Editing a minibinder against a Eubacteriales glycosyl transferase family 28 C-terminal domain-containing protein

Target: MIFVILGTQDKKFPRLLDALQKKIDDGKISKKEEIIVQAGSTKYESKNMKIIDYMSVRKFEECIDRADLIICHAGVGTILTALKKGKKIIAAARLKQYGEHVNDHQLQILDNFTAEGYILALEDFDKIDLLIKQAKRFTPAKFKSNKRYFLRQLEKEINILG

Starting binder, 92 residues: MSERRRAFRRLFREPPDLEKEFRELRRSMSPEQLRELRRLAREVKRKLRREGKTFEELVSEFSEEELDEAIFDNGGDLYEAQRNALALLASR

Predicted structure:
């Protein structure tokens, strides 16, 4: 099963779903492939993808657990949630030029996680089918975070600054 | 490698000397940035005192997702990571 995560932001991201639907229509992605979409604010109709506007936390976690592949917007929270569960991830940045985000910040997130070997970046949307095939052989780098160490130092910093 | 990329690697891969990095940032940040961090640090300290909580207890009130977004949704900039984390801790 492929789980597609557009996020819960107010702005729409249909460009990712359009890319998937086009490849399904062209026969490059099998119509037998189970595709579940957390669409958020993005309104979309498809005979081939199960479009869910919003999910409970429980349902969201069930979809991540079932997924063989996550395809998502390049939100830090989404990427980290999937990485902590050891999932293969294709991420696409929401862009200002398409009205998908207030700025292009997700490009920096996408670039950083890709460069460290954690995820695959979707840059050419017309090749999403090829990237899905590549993901089957992709082994993500093991996720390790310095968050706990950062927070310990932040406590010390509060005493220095305050 | 850009400073943002290096900062990102420090938060995720390499065990950094964050004490040194925080010290170096204090010397290099603008007066406006330093004032903002001091303001937020004082807000967090007042909140800890008012509520009788340790820092760990305050941090535990936030989900892993909230903490991840505050610390990491900045492209790896250490000033922004500090500012956003302090702002989150002060927000409730």
């Amino acid at each position: 099963m492929i789980f597609v995560i557009l996020g819960t932001q107010d702005k729409k991201f249909p460009r990712l779903l359009d890319a998937l639907q086009k490849k399904i229509d062209d026969g490059k992605i099998s119509k037998k492939e189970e595709i579940i979409v957390q669409a958020g604010s993005t309104k979309y109709e498809s005979k081939n993808m199960k479009i869910i506007d919003y999910m409970s936390v429980r349902k969201f976690e069930e979809c991540i657990d079932r997924a063989d592949l996550i395809i998502c917007h390049a939100g830090v929270g989404t990427i980290l949630t999937a990485l902590k569960k050891g999932k293969k991830i294709i991420a696409a940045a929401r862009l200002k030029q398409y009205g998908e985000h207030v700025n292009d910040h997700q490009l920096q997130i996408l670039d950083n996680f890709t460069a460290e070997g954690y995820i695959l970046a979707l840059e050419d949307f017309d090749k999403i089918d090829l990237l899905i095939k590549q993901a089957k052989r992709f082994t993500p780098a093991k996720f390790k975070s310095n968050k706990r160490y950062f927070l310990r130092q932040l406590e010390k910093e509060i005493n220095i600054l305050g | 490698m850009s400073e943002r990329r290096r900062a990102f690697r420090r938060l995720f891969r390499e065990p950094p000397d964050l004490e040194k990095e925080f010290r170096e940032l204090r010397r290099s940040m603008s007066p406006e940035q330093l004032r903002e961090l001091r303001r937020l640090a004082r807000e967090v300290k007042r909140k800890l005192r008012r509520e009788g909580k340790t820092f760990e207890e305050l941090v535990s009130e936030f989900s892993e997702e909230e903490l991840d977004e505050a610390i990491f949704d900045n492209g790896g900039d250490l000033y922004e990571a500090q500012r956003n984390a302090l702002a989150l801790l002060a927000s409730r």

The site had two main parts. The target's last helix offered hydrophobic F150, L151, L154, I158 and L161, flanked by K147 and E157. Beyond the loop carrying N146 lay a more polar patch, including H105, N112 and E116, with V76, L80 and K84 nearby.

All structures and outcomes here were computed, with nothing measured in a lab. Each mutant was built on and compared with the reference, meaning the best design so far. Edited positions always belong to the binder.

1. For the R5->F, F55->V, F72->R mutant, predicted affinity declined sharply. No reliable pose emerged, so the new contacts were unknown. Originally, R5 formed a salt bridge with target D111, F55 covered the last helix, and F72 lay against target L80 and K147. Arginine may have suited that greasy, positively charged spot poorly, but any of the edits could have contributed.

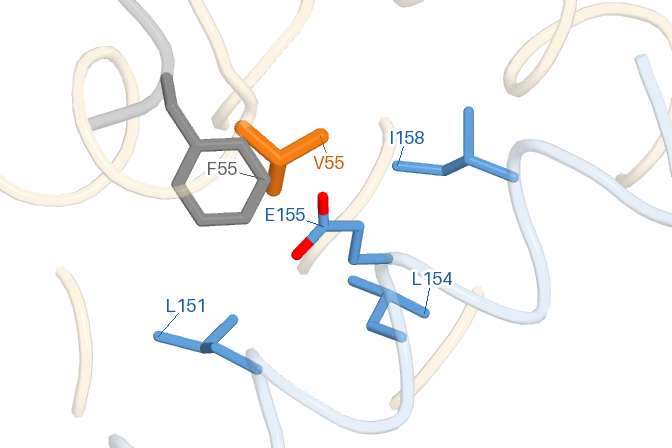
F55->V beside target L151, L154, E155 and I158, with the old side chain gray, the new one orange and target residues blue. Dashes in these pictures mark polar contacts in a single prediction; the description keeps to bonds found in a majority of the models.

2. R13->V, R42->K, K45->Q was worth a look because it hardly moved predicted binding. V13 gave up a salt bridge to target E116 but packed against E116 and Y118, perhaps an even trade. K42 and Q45 stayed against the target's C-terminal end. The reference was unchanged.

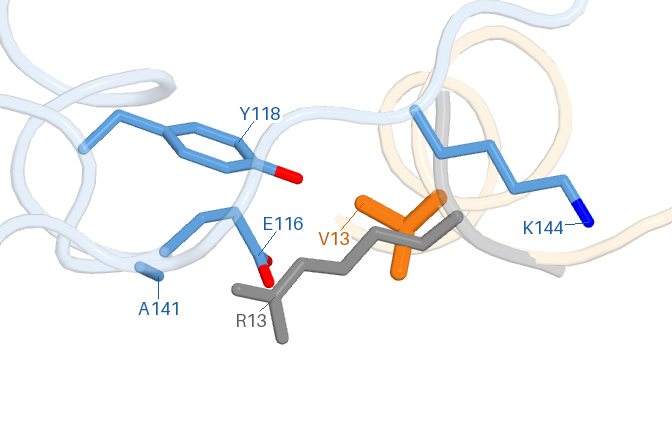
R13->V near target E116 and Y118.

3. Under R23->E, L37->F, F72->Y, predicted binding was better, and this became the reference. L37 had reached only target L161, whereas the larger F37 also covered L154, E157 and I158. Y72 kept the ring's packing and added hydrogen bonds to target N146 and the K147 backbone. Either gain could have helped; position 23 made no steady contact before or after.

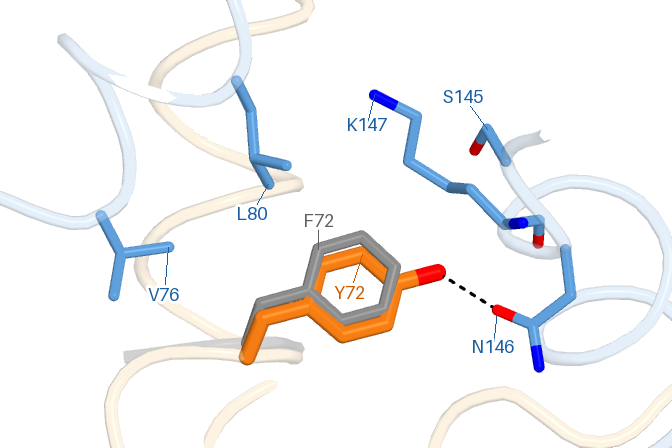
F72->Y among target L80, N146 and K147.

4. For E65->H, Y72->W, L86->V, modelled affinity declined. W72 still packed against target L80 and K147 but lost tyrosine's hydrogen bonds, and the shorter V86 no longer reached target L154. Both losses were plausible causes, while H65 simply kept the contact with target G77.

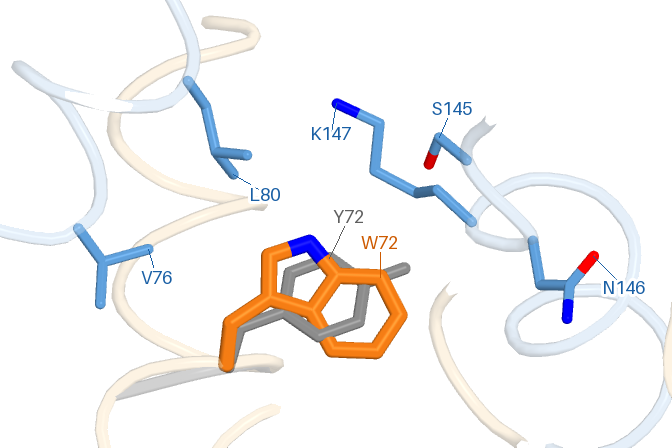
Y72->W beside target L80, N146 and K147.

5. R38->K, F55->M, Y72->R deserved a look because it severely impaired predicted binding. The complex could not be placed with confidence. As in mutant 1, the rings at 55 and 72 were removed together, so their contributions could not be separated. R38's hydrogen bond to the target L161 backbone was also at stake.

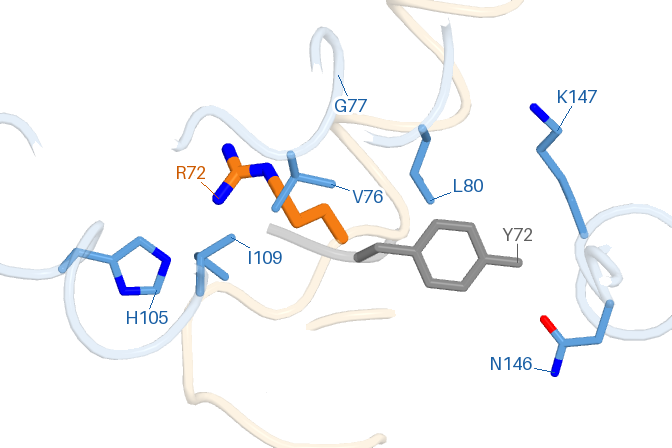
Y72->R laid onto the earlier pose, near target L80, N146 and K147.

6. Under F8->Y, K45->V, Q82->M, computed binding was better, and all three edits were carried forward. F8 had packed against target N112, F113 and E116, but Y8 only grazed N112. Meanwhile binder F12 picked up target F113, E116 and Y118, so the benefit may have come from repacking of the first helix. V45 brushed target I158, and M82 gave target L154 a less polar partner.

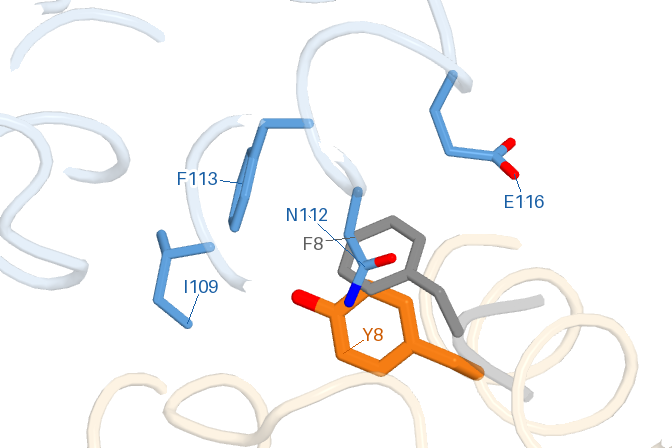
F8->Y near target N112, F113 and E116.

7. For Y8->S, F12->M, N74->K, predicted affinity dropped. S8 made no steady contact, and M12 kept most of phenylalanine's neighbours but lost target F143. A flexible chain may have filled this aromatic patch less well than a ring, despite a backbone hydrogen bond to target Y118 and K74 settling against target H105.

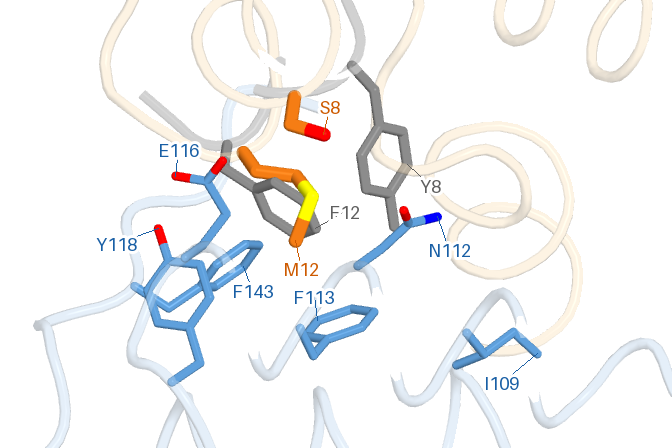
F12->M and Y8->S with target N112, F113, Y118 and F143.

8. L11->I, F12->L, F37->Q was of interest because it greatly weakened modelled binding. Position 11 left target F150, position 12 lost its whole patch around target F113, and Q37 merely skimmed target L161. The edits at 11 and 12 preserved hydrophobicity, which suggested that shape mattered too.

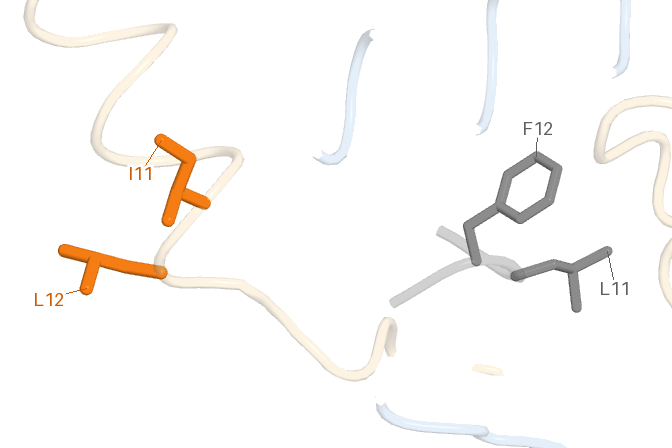
F12->L and L11->I, with the old binder laid onto the new pose and no target residue close enough to draw.

9. Under E14->T, E19->H, N74->M, predicted binding was much worse. All three positions had touched the target only lightly. T14 lost target N146, while H19 and M74 remained marginal. These contacts did not explain so large a drop, although binder R13 also lost its salt bridge to target E116.

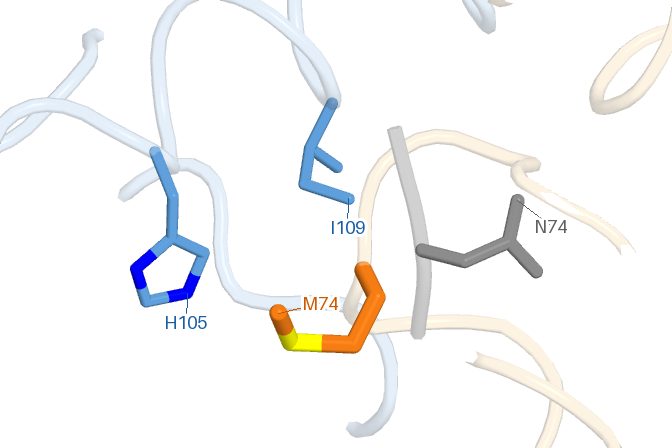
N74->M near target H105 and I109.

10. For R9->H, E14->P, E19->F, computed affinity declined. H9 replaced a salt bridge to target E116 with a hydrogen bond, probably a weaker pairing because histidine is mostly neutral. P14 lost a light contact with target N146, and F19's packing against target Q153 evidently did not compensate.

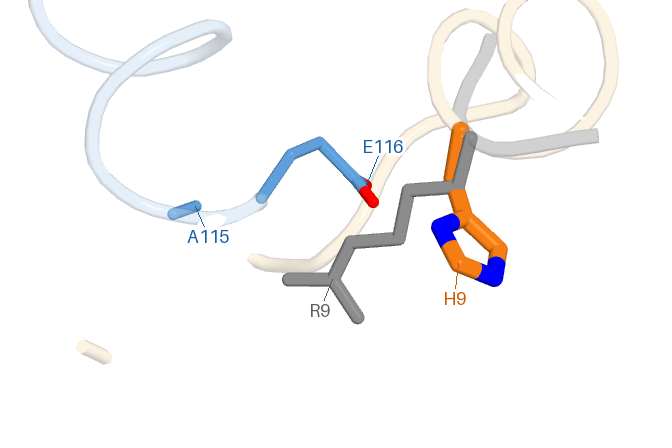
R9->H beside target A115 and E116.

11. F22->Y, F37->H, I71->R merited a look because it badly impaired predicted binding. Y22 lost target F150 and E157, and H37 kept only a glancing contact with target L161. R71 hydrogen-bonded to target N146 but lost L151 and put positive charge beside K147. Together, these more polar side chains probably covered the hydrophobic helix poorly.

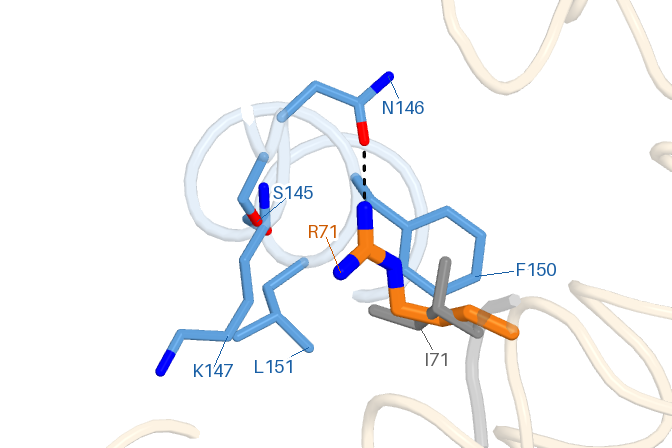
I71->R among target N146, K147, F150 and L151.

12. Under E21->D, V45->K, D73->G, modelled binding was better, giving a new reference. The restored K45 packed against target I158, presumably through its long aliphatic stem. G73 held target H105 through a backbone hydrogen bond, and removing a carboxylate beside target V76 may have reduced the cost of shedding water. Position 21 stayed off the interface, while binder R9 and E14 gained hydrogen bonds to target N112 and N146, respectively.

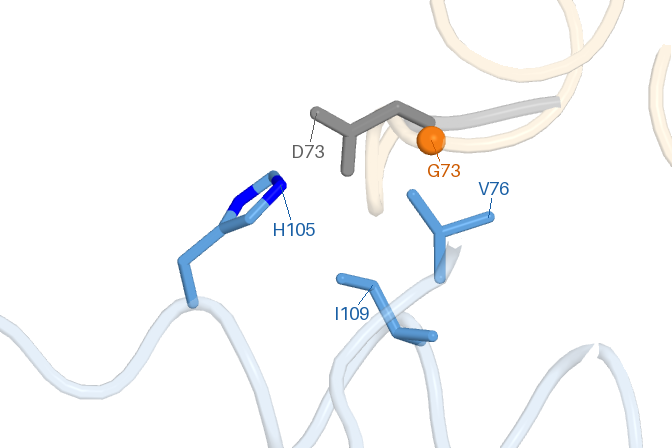
D73->G near target V76, H105 and I109.

13. For R5->K, R13->K, R26->E, predicted affinity fell steeply. R26 had paired with target E157 and lain across I160 and L161; E26 instead set one negative charge against another. Repulsion was a likely cause, though K13 also lost the salt bridge to target E116 and K5 made no steady contact.

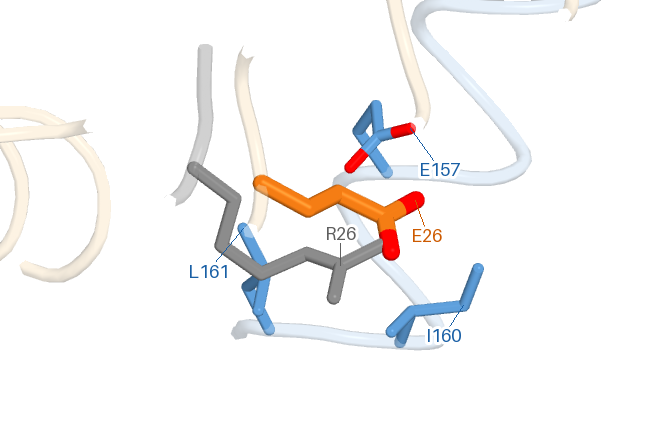
R26->E beside target E157, I160 and L161.

14. E19->D, F22->Y, D68->Y was worth examining because it strongly reduced computed binding. D68 had bridged target K84 and K147 and hydrogen-bonded to S145. Y68 packed in the same place but offered those lysines no countercharge, probably a costly exchange. Y22 again lost target F150, while D19 changed little.

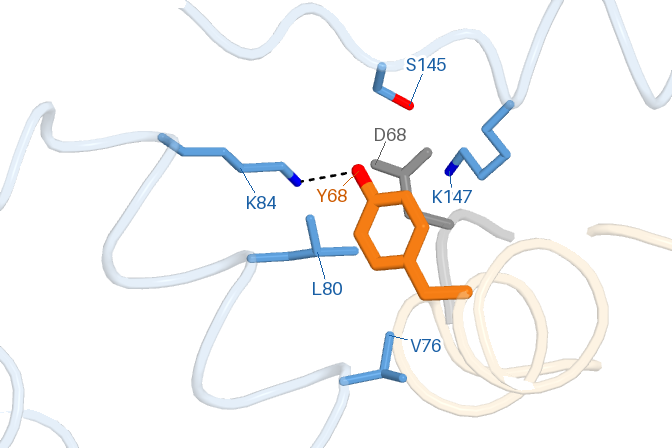
D68->Y among target L80, K84, S145 and K147.

15. Under R9->K, E64->K, Y72->R, predicted binding was far worse, with no dependable pose. The edits altered R9, which had paired with target D111, reversed a charge that had complemented target K147, and removed the ring at 72. This was the third such result with R72, now with F55 intact, which implicated that arginine without isolating it.

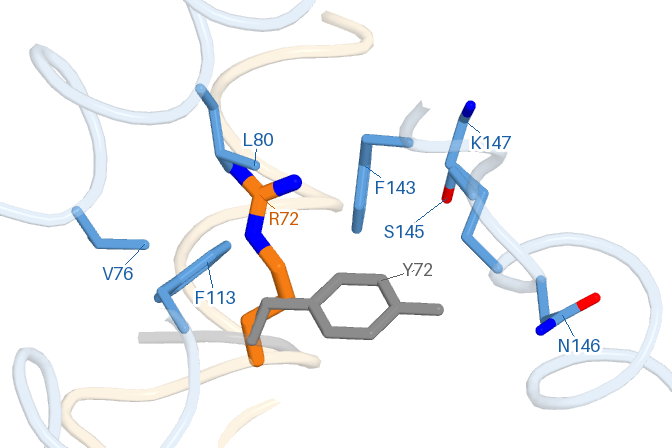
Y72->R laid onto the earlier pose, near target F143, S145, N146 and K147.

16. For F22->W, F37->Y, L78->A, modelled affinity declined sharply. A78 lost target F150, yet W22 added target L154 and Y37 added a hydrogen bond to target E157. Uncovering F150 or crowding the binder with larger side chains may have outweighed those gains; the contacts alone did not settle it.

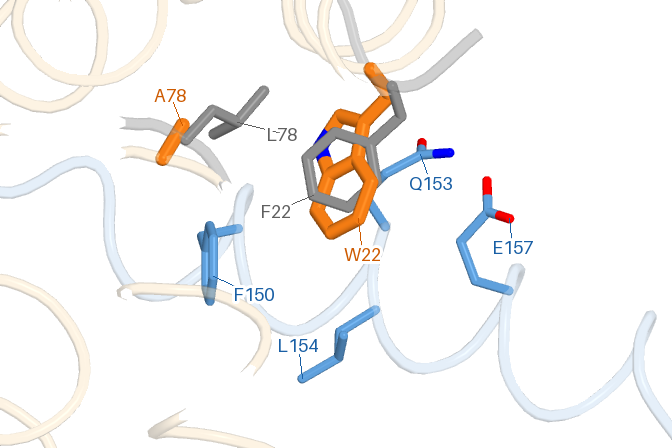
F22->W and L78->A with target F150, Q153, L154 and E157.

17. E14->L, Y72->F, G73->I was notable because it greatly impaired predicted binding. Each position lost a hydrogen bond: 14 and 72 to target N146, and 73 to target H105. F72 shifted from target F143 and S145 to V76 and L80. New packing by L14 apparently could not replace the polar anchors.

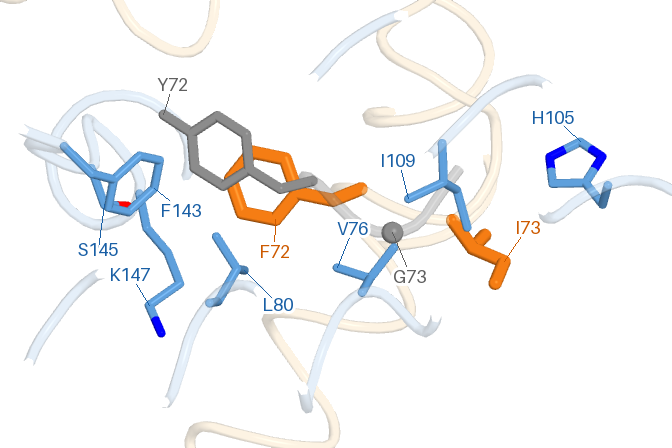
Y72->F and G73->I near target V76, L80, H105 and F143.

18. Under R39->K, I71->M, G73->D, computed binding was worse. Position 39 stayed off the interface, and M71 kept target K147 and F150 while adding N146. D73 returned a carboxylate to target V76 and H105. Alongside mutant 12, this pointed toward glycine at 73, though methionine's flexibility could also have cost something.

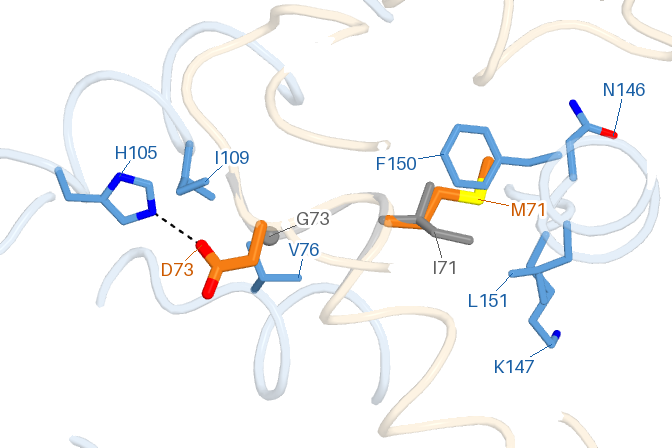
I71->M and G73->D with target V76, H105, K147 and F150.

The best design was mutant 12, predicted to bind far better than the start. It carried F8->Y, E21->D, R23->E, L37->F, F72->Y, D73->G and Q82->M, with position 45 back at lysine.

Final binder: MSERRRAYRRLFREPPDLEKDFEELRRSMSPEQLREFRRLAREVKRKLRREGKTFEELVSEFSEEELDEAIYGNGGDLYEAMRNALALLASR

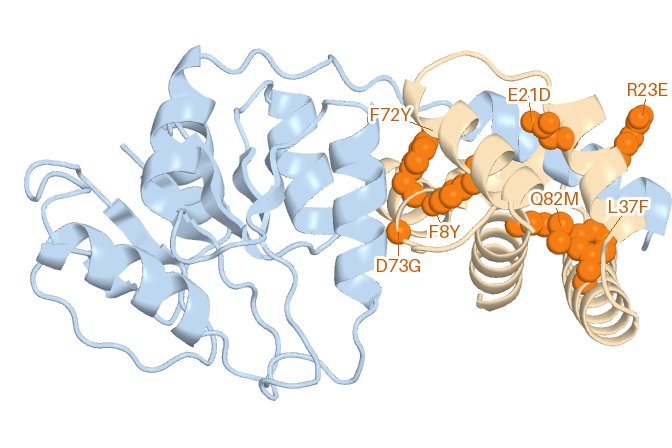
The final complex, with the target pale blue, the binder pale orange and side chains that differ from the start as orange spheres.

Because edits came in groups, the preferences at single positions remained inferences. Along the target's last helix, the predictions favored hydrophobic cover from binder L11, F22, F37, F55, I71, L78, M82 and L86. Across the rest of the site they favored phenylalanine at 12 against target F113, tyrosine at 72 to both pack and hydrogen-bond at the target's N146 loop, and glycine at 73 beside target H105.

They also favored matched charges: binder R9, R13 and R26 opposite target D111, E116 and E157, and binder E64 and D68 at target K147, with D68 also reaching K84. They argued against reversing those charges, placing arginine at 71 or 72, putting more polar side chains at 22 or 37, and shortening the residues that covered target F150 and L154.